Single substitutions in a nanobody against a glutaredoxin domain-containing protein

The target is a glutaredoxin domain-containing protein, and the binder is a nanobody.

Target sequence: MNVKVYSKVNCFPCKLTKRWLSEHNVNYDYEEFDPKEEADYAVVRERLMEYGFMSFPVVTITDDENNVINKWSGFAPNKLKSLIK

Starting nanobody sequence: QVQLQESGGGLVQAGGSLRLSCAASGTTISLYEFGWYRQAPGKERELVAGITSAGITDYADSVKSRFTISRDNAKNTVYLQMNSLKPEDTAVYYCAAESEANNLDTYWGQGTQVTVSS

Folding the sequences together gives this model.
């Protein structure tokens, strides 16, 4: 099971999500996009929309074969709790 | 369409206090997250304090216990209470707002100067 967080620079709910995962000792990959880097940021906007989301952070959970098991948007403690059960 | 206007900056002696206000227009703020950022000359803009629509707050370590972010949804305004000010707090302070449902873009205020003299 692999946890990945897509985030952006200057993103408060991203900071809260990162803190939550760290405080609960959940291993995760973290990718941060800078709105000032307009070309890269435009690509990640399209990526979020493909997942059905309009807001950072986006959290994805994948199995060892890279199948997406779960995904959500925003700081969501109730969903994050499922990672420590 | 969301517009933010900061106020309350100025010149203050070290140890003093200031209260910054961020008045929002163009929408009600109940579903918005806010941050106060600051940028000193030659430095990158940094998050100082943040508050979610539900009122969850967090702070940069450098200002923790000295600064308090709050929101008043009825007045459509977010505040930053700054106590025990130090010369290192000298910067332009910016208010930023993002919708919970769509934060692909950020709304920024014009900034207010805070200058702390020794």
């Amino acid at each position: 099971m692999n946890v990945k967080v897509y985030s952006k620079v200057n993103c408060f709910p991203c900071k809260l999500t990162k803190r939550w995962l760290s405080e609960h000792n959940v291993n995760y990959d973290y990718e941060e996009f800078d709105p000032k880097e307009e070309a890269d940021y435009a690509v990640v906007r399209e990526r979020l929309m493909e997942y059905g989301f309009m807001s950072f952070p986006v959290v994805t959970i994948t199995d060892d074969e890279n199948n997406v098991i779960n995904k959500w948007s925003g700081f969501a403690p109730n969903k994050l709790k499922s990672l420590i059960k | 369409q969301v517009q933010l206007q900061e106020s309350g900056g100025g010149l203050v002696q070290a140890g003093g206090s200031l209260r910054l206000s961020c008045a929002a227009s163009g929408t009600t703020i109940s579903l918005y997250e806010f941050g106060w950022y600051r940028q000193a000359p030659g430095k990158e803009r940094e998050l100082v304090a943040g508050i979610t629509s539900a009122g969850i707050t967090d702070y940069a370590d450098s200002v923790k216990s000295r600064f308090t972010i709050s929101r008043d949804n009825a007045k459509n305004t977010v505040y930053l209470q700054m106590n025990s000010l130090k010369p290192e707090d000298t910067a332009v302070y910016y208010c930023a707002a993002e919708s919970e449902a769509n934060n692909l873009d950020t709304y920024w205020g014009q900034g207010t100067q805070v200058t702390v003299s020794s």

All structures and binding changes reported here are computed by a structure prediction model, and none has been measured in the laboratory.

The first variant carries N102I in CDR3 of the starting design, which serves as the current lead. Asn102 of the binder rests against Met54 of the target. Under N102I, binding to the target is predicted to be far worse, and the current lead is kept. The variant's modelled pose is too uncertain for its contacts to be read. Ile swaps a polar side chain for a greasy one, which may suit this spot poorly.

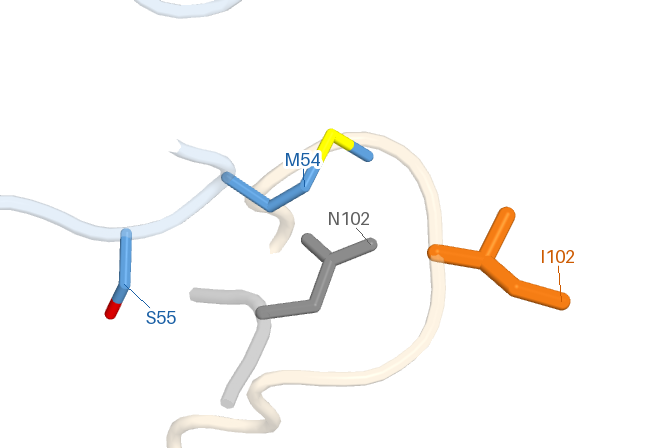
Close-up of N102I laid onto the earlier design's pose, with the old side chain in gray, the new one in orange and target residues Met54 and Ser55 in blue. These views use one predicted model apiece and draw its polar contacts as dashes; the discussion ignores those that don't recur across predictions.

The same position next receives N102R, again replacing the Asn that sits against target Met54. N102R: a worse binder, by prediction, so Asn102 stays. The model again gives no reliable placement for the new side chain. Arg is polar but long and charged; since Ile also loses, a small, neutral, polar residue may be what fits beside Met54.

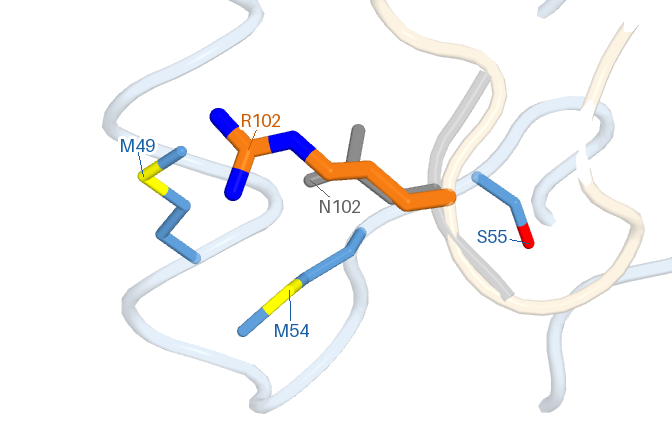
Close-up of N102R with target residues Met49, Met54 and Ser55.

In CDR2, T52Y replaces a small side chain that lies against Phe12 of the target. It is predicted binding to the target that is assessed for the T52Y variant; the variant is expected to bind far less strongly than the current lead, which is therefore unchanged. Its contacts cannot be assigned with confidence. Tyr could in principle stack on Phe12, but it is much larger than Thr, and the likeliest problem is a lack of room.

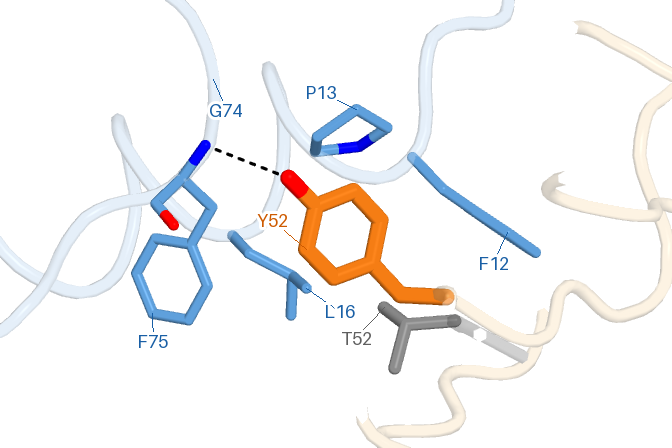
Close-up of T52Y with target residues Phe12, Pro13, Leu16, Gly74 and Phe75.

The E33R substitution falls in CDR1, where Glu33 of the binder contacts Pro13 of the target. The complex between the target and the E33R variant is predicted to bind far less tightly than the current lead, and Glu33 is retained. No dependable pose is available to show what Arg33 touches. The change reverses the charge on a binder that faces target Lys8, Lys15 and Arg19, so added positive charge is a plausible cause.

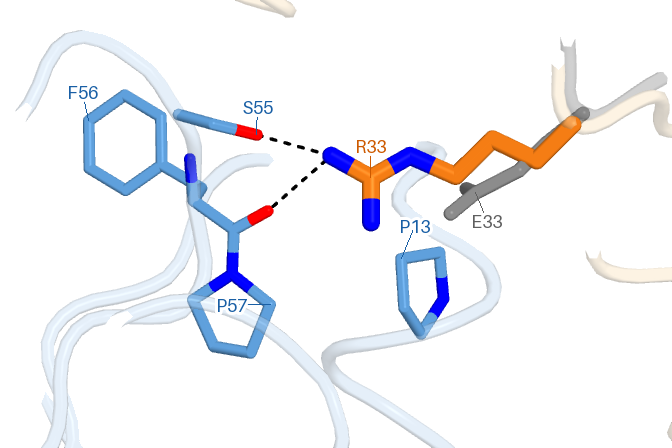
Close-up of E33R with target residues Pro13, Ser55, Phe56 and Pro57.

G50Y places a large aromatic side chain at the start of CDR2, where Gly50 has only a marginal contact with target Phe12. After G50Y, the binder is predicted to show a loss in affinity relative to the current lead, which stands. Tyr50 does lie against Phe12, and binder Leu104 gains Met49. However, Glu33 loses Pro13, and both the Glu100 backbone hydrogen bond and the Asn103 side-chain hydrogen bond to Ser55 disappear. The bulk of Tyr probably shifts the binder enough to cost more than it adds.

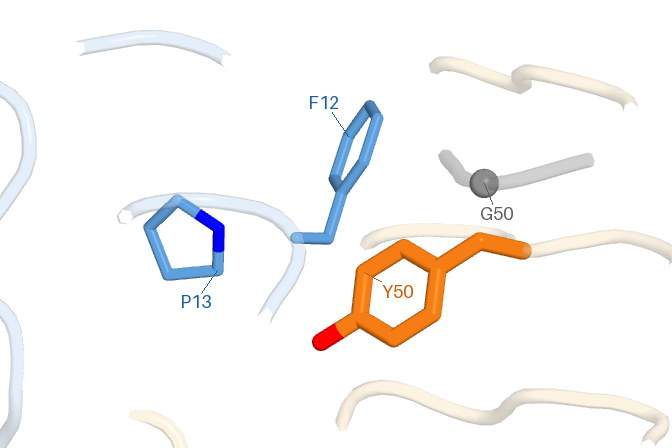
Close-up of G50Y with target residues Phe12 and Pro13.

A much smaller change at the same glycine, G50A, adds a single methyl group near target Phe12. Under G50A, binding to the target is predicted to be worse, and Gly50 remains. Ala50 makes no lasting contact of its own, although binder Ile56 now reaches Phe12. The listed contacts do not account for the loss; with Tyr also losing here, tight space around residue 50 is a reasonable inference.

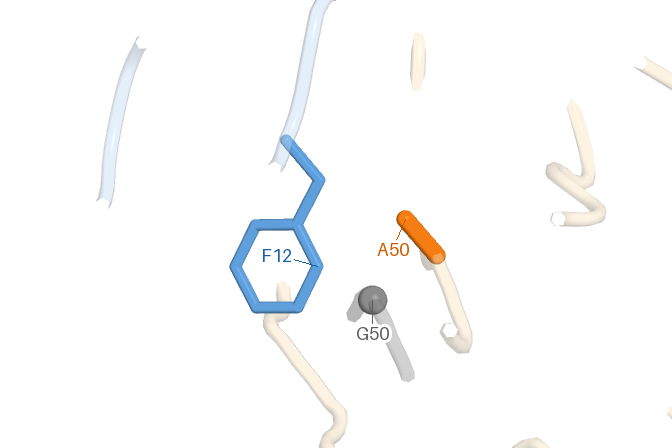
Close-up of G50A with target residue Phe12.

Asp58, in CDR2, touches target Phe12 and forms salt bridges with Lys15 and Arg19. D58Y replaces that acid with an aromatic residue. D58Y: no clear change in binding, by prediction, so the current lead is not replaced. Tyr58 covers Phe12, Lys15 and Leu16, while binder Leu47 gains Phe12 and Lys15, and Glu33 moves from Pro13 to Phe12. The broader contact made by a large aromatic ring may roughly offset the lost salt bridges.

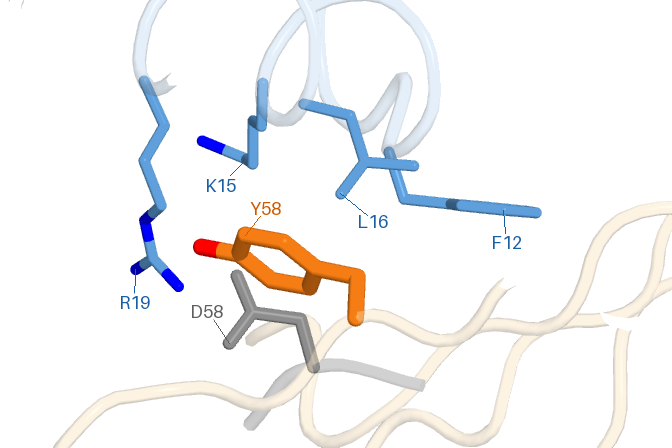
Close-up of D58Y with target residues Phe12, Lys15, Leu16 and Arg19.

D58V puts a compact hydrophobic side chain in place of the same acid, which pairs with Lys15 and Arg19 and touches Phe12. It is predicted binding to the target that is assessed for the D58V variant; the variant is expected to bind far less strongly than the current lead, and Asp58 is kept. The new contacts are not resolved with confidence. Val can form no salt bridge and is smaller than Tyr, so it probably loses the charge pairing without comparable compensation.

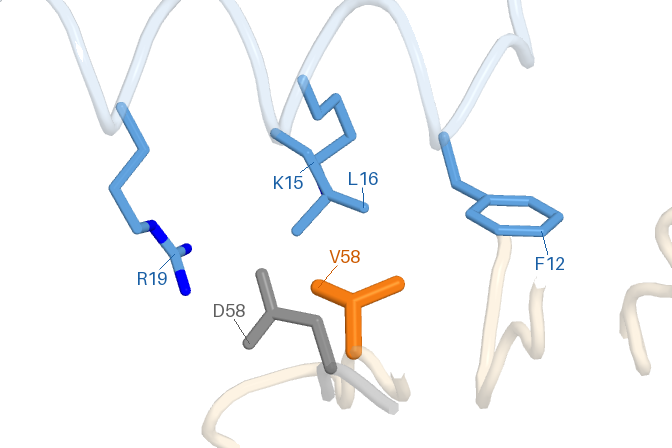
Close-up of D58V with target residues Phe12, Lys15, Leu16 and Arg19.

D58E keeps the negative charge opposite Lys15 and Arg19 but lengthens the side chain by one carbon. The complex between the target and the D58E variant is predicted to bind less tightly than the current lead, which carries on unchanged. The model does not settle on a trustworthy pose. Charge alone therefore appears insufficient, and the extra length of Glu may disturb a close fit.

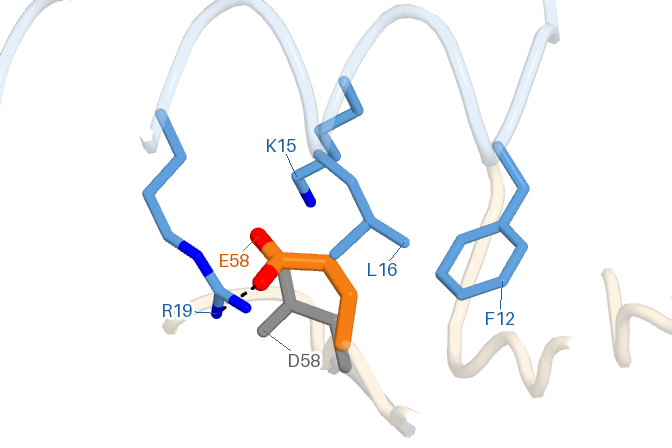
Close-up of D58E with target residues Phe12, Lys15, Leu16 and Arg19.

D58T substitutes a small, neutral, polar residue for the acid that bridges Lys15 and Arg19 and touches Phe12. After D58T, the binder is predicted to show a large loss in affinity relative to the current lead, so Asp58 remains. Once more the pose is too uncertain to list contacts. Like Val, Thr has neither the charge of Asp nor the broad aromatic surface of Tyr, which is a likely reason for the size of the loss.

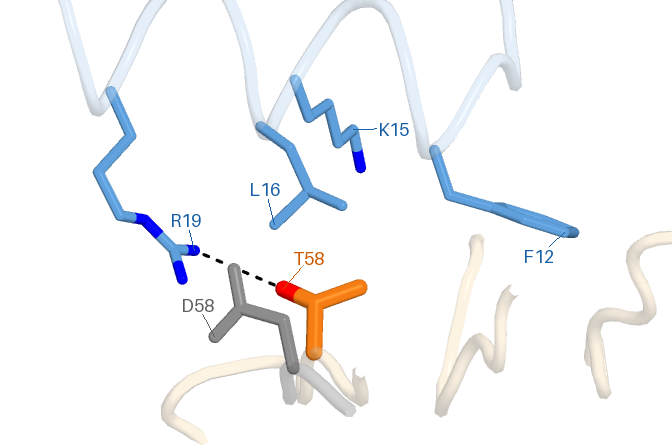
Close-up of D58T with target residues Phe12, Lys15, Leu16 and Arg19.

E98D shortens an acid in CDR3 that forms a salt bridge with Lys8 of the target. Under E98D, binding to the target is predicted to be better, and the variant becomes the current lead. Asp98 preserves the salt bridge to Lys8, and binder Trp108 now rests against Asn10. The shorter acid may let the binder sit more closely here while keeping the charge pairing.

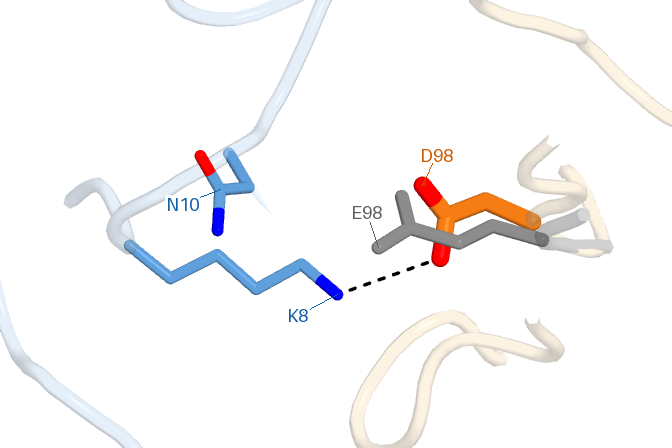
Close-up of E98D with target residues Lys8 and Asn10.

On this new lead, G55T adds a side chain to CDR2 at a glycine that has no lasting contact with the target. G55T: no clear change in binding, by prediction, and Gly55 is retained. Thr55 also makes no lasting contact, which fits a position that lies outside the working interface.

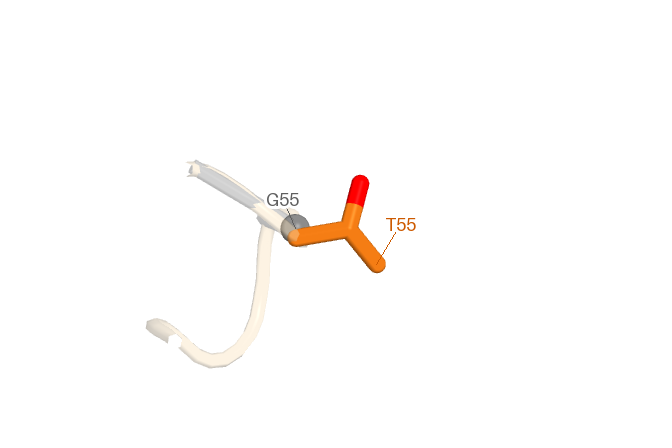
Close-up of G55T, with no target residue close enough to be drawn.

E33D shortens the CDR1 acid that contacts target Pro13. It is predicted binding to the target that is assessed for the E33D variant; the variant is expected to bind more strongly than the current lead and takes its place, now carrying both Asp33 and Asp98. Asp33 has only a slight contact with Pro13, less than Glu33 had, so the contacts do not explain the gain. The negative charge is kept, in contrast to the losing Arg variant, and the smaller size may ease the fit.

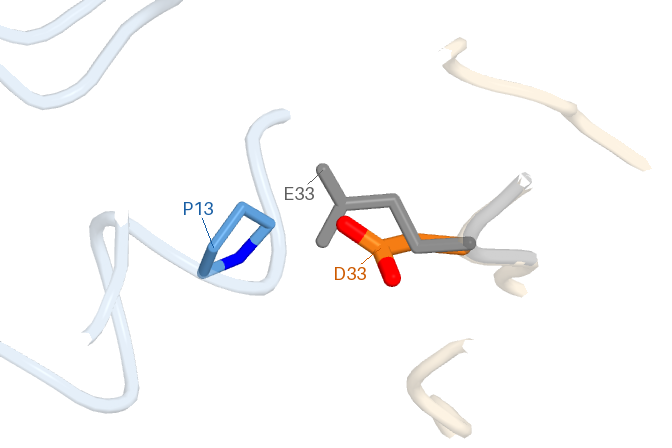
Close-up of E33D with target residue Pro13.

D98E restores the longer acid at position 98, where Asp98 holds a salt bridge with target Lys8. The complex between the target and the D98E variant is predicted to bind less tightly than the current lead, so Asp98 stays. Glu98 still pairs with Lys8, so the loss does not come from a missing salt bridge. With Asp now favored over Glu both before and after E33D, side-chain length looks like the relevant difference.

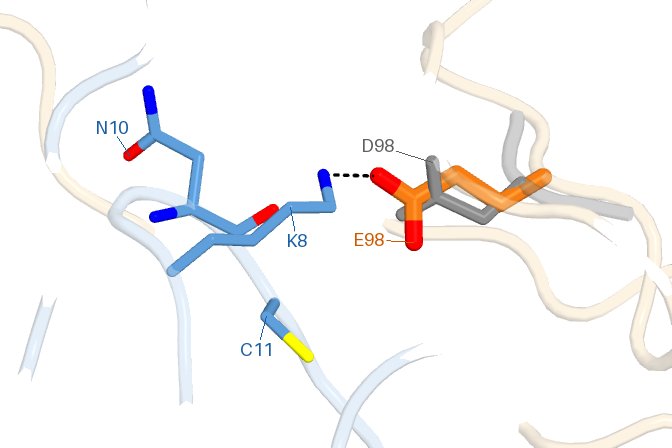
Close-up of D98E with target residues Lys8, Asn10 and Cys11.

F34Y adds a hydroxyl group to a CDR1 aromatic residue that lies at the margin of target Phe12. After F34Y, the binder is predicted to show a loss in affinity relative to the current lead, and Phe34 is kept. Tyr34 has the same marginal contact with Phe12, so the contacts give no explanation. The added polar group is the only chemical difference, and it may be poorly accommodated.

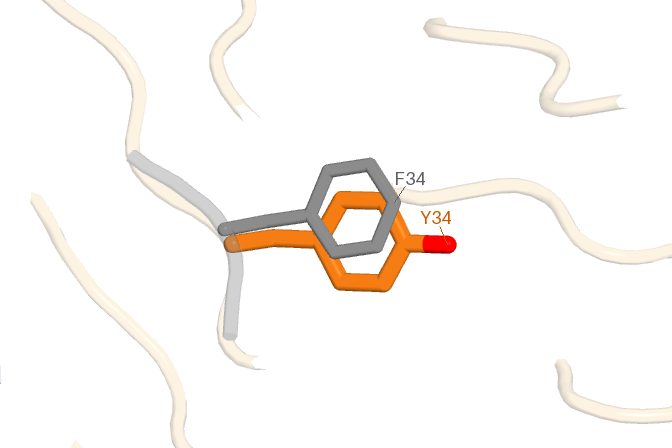
Close-up of F34Y, with no target residue close enough to be drawn.

L104W enlarges a CDR3 side chain that covers target Arg45, Met54 and Phe56, at a residue whose backbone also hydrogen-bonds to Tyr41. Under L104W, binding to the target is predicted to be better, and the variant becomes the current lead. Trp104 keeps all of those contacts and adds Leu48, Phe53 and Ser55, while binder Asp33 regains a firmer contact with Pro13. The larger aromatic surface probably covers more of this mostly hydrophobic patch.

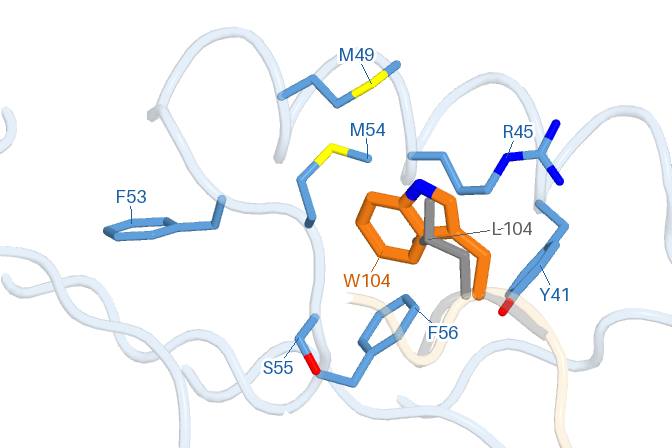
Close-up of L104W with target residues Tyr41, Arg45, Met49, Phe53, Met54, Ser55 and Phe56.

D33I replaces the CDR1 acid, which now lies against target Pro13, with a hydrophobic residue. D33I: a worse binder, by prediction, so Asp33 remains. Ile33 touches both Phe12 and Pro13, and Trp104 gains Met49, but binder Ile56 loses Phe75. More hydrophobic contact at position 33 does not bring a predicted benefit; the loss of negative charge, also a feature of the Arg variant, is a plausible reason.

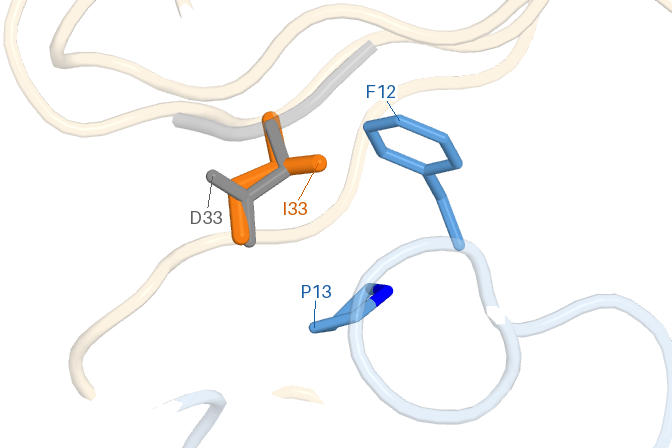
Close-up of D33I with target residues Phe12 and Pro13.

N103Q lengthens a CDR3 side chain by one carbon. Asn103 touches target Lys8, Ser55 and Phe56; its backbone hydrogen-bonds to Lys8 and to the backbone of Met54, and its side chain hydrogen-bonds to Ser55 and to the backbone of Phe56. It is predicted binding to the target that is assessed for the N103Q variant; the variant is expected to bind far less strongly than the current lead, which is kept. Only the backbone pairing with Met54 survives at Gln103. Asn102 also loses Met54, and new contacts from Asp98 to Pro13 and from Trp104 to Lys8 and Met49 do not appear to compensate. Gln has the same amide group, so its extra length is the probable fault.

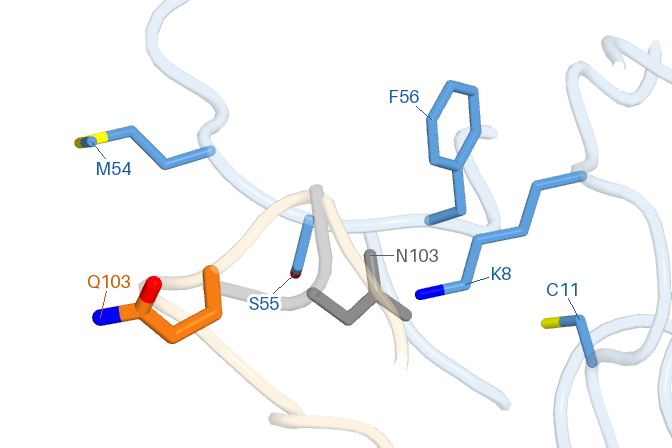
Close-up of N103Q with target residues Lys8, Cys11, Met54, Ser55 and Phe56.

G50L returns to the CDR2 glycine beside target Phe12 and installs a branched hydrophobic side chain. The complex between the target and the G50L variant is predicted to bind far less tightly than the current lead, so Gly50 stays. Leu50 covers Phe12 and Leu16, but Thr52 loses Phe12, Asp33 moves from Pro13 to Phe12, and the Tyr37 side chain exchanges its hydrogen bond to the Asn10 backbone for one to the Asn10 side chain. As with Tyr50, added bulk appears to displace neighboring contacts.

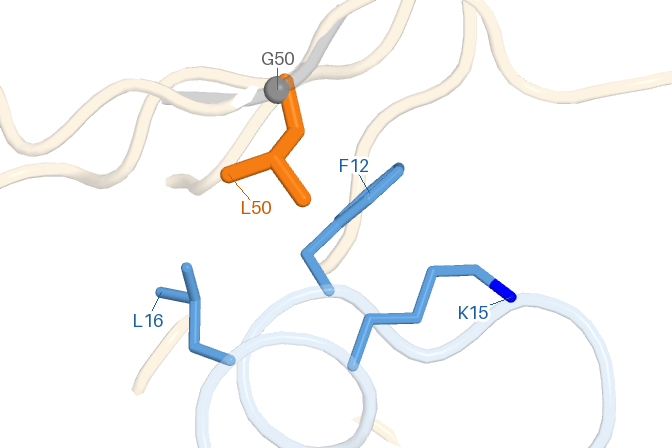
Close-up of G50L with target residues Phe12, Lys15 and Leu16.

The best design overall is the L104W variant, which combines E98D, E33D and L104W and is predicted to bind far better than the starting design.

Final nanobody sequence: QVQLQESGGGLVQAGGSLRLSCAASGTTISLYDFGWYRQAPGKERELVAGITSAGITDYADSVKSRFTISRDNAKNTVYLQMNSLKPEDTAVYYCAADSEANNWDTYWGQGTQVTVSS

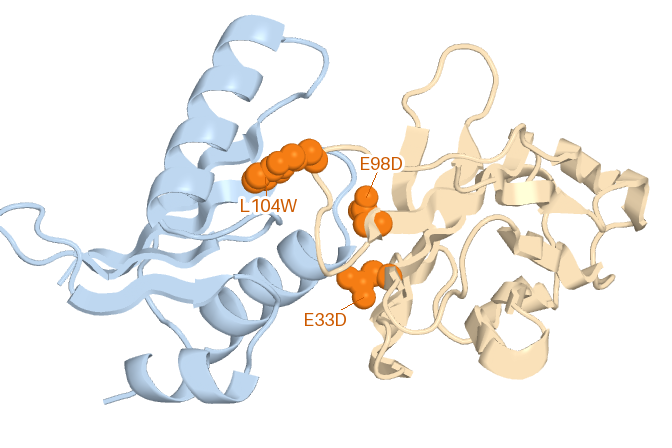
The whole final complex, with the target in pale blue, the binder in pale orange and the side chains that differ from the start shown as orange spheres.

For this target, the predictions favor a binder that combines well-placed acids, a broad aromatic residue in CDR3 and little bulk at the center of CDR2. At binder position 98, Asp is preferred to Glu opposite target Lys8, although both form the salt bridge. At position 33, beside Pro13, Asp is preferred to Glu, while Arg and Ile both lose; a short acid is the favored choice, even though its contacts do not fully show why.

At position 58, Asp pairs with Lys15 and Arg19. Tyr is predicted to perform about equally through wider contact, whereas Glu, Val and Thr lose, so neither charge alone nor a small neutral side chain seems to be enough. At position 104, Trp is favored over Leu across the patch formed by Arg45, Leu48, Phe53, Met54 and Phe56.

The predictions also favor keeping Asn at positions 102 and 103. The first sits against Met54, where Ile and Arg both lose; the second makes a dense set of hydrogen bonds that the longer Gln largely forfeits. Near Phe12, position 50 favors Gly over Ala, Leu and Tyr, position 52 favors Thr over Tyr, and position 34 favors Phe over Tyr. Position 55 tolerates Thr without evident gain. The main things to avoid are extra bulk at positions 50 and 52 and positive charge at position 33. Nor is added contact a goal in itself: Tyr and Leu at position 50 both reach Phe12, yet both disturb neighboring contacts and are predicted to bind less well.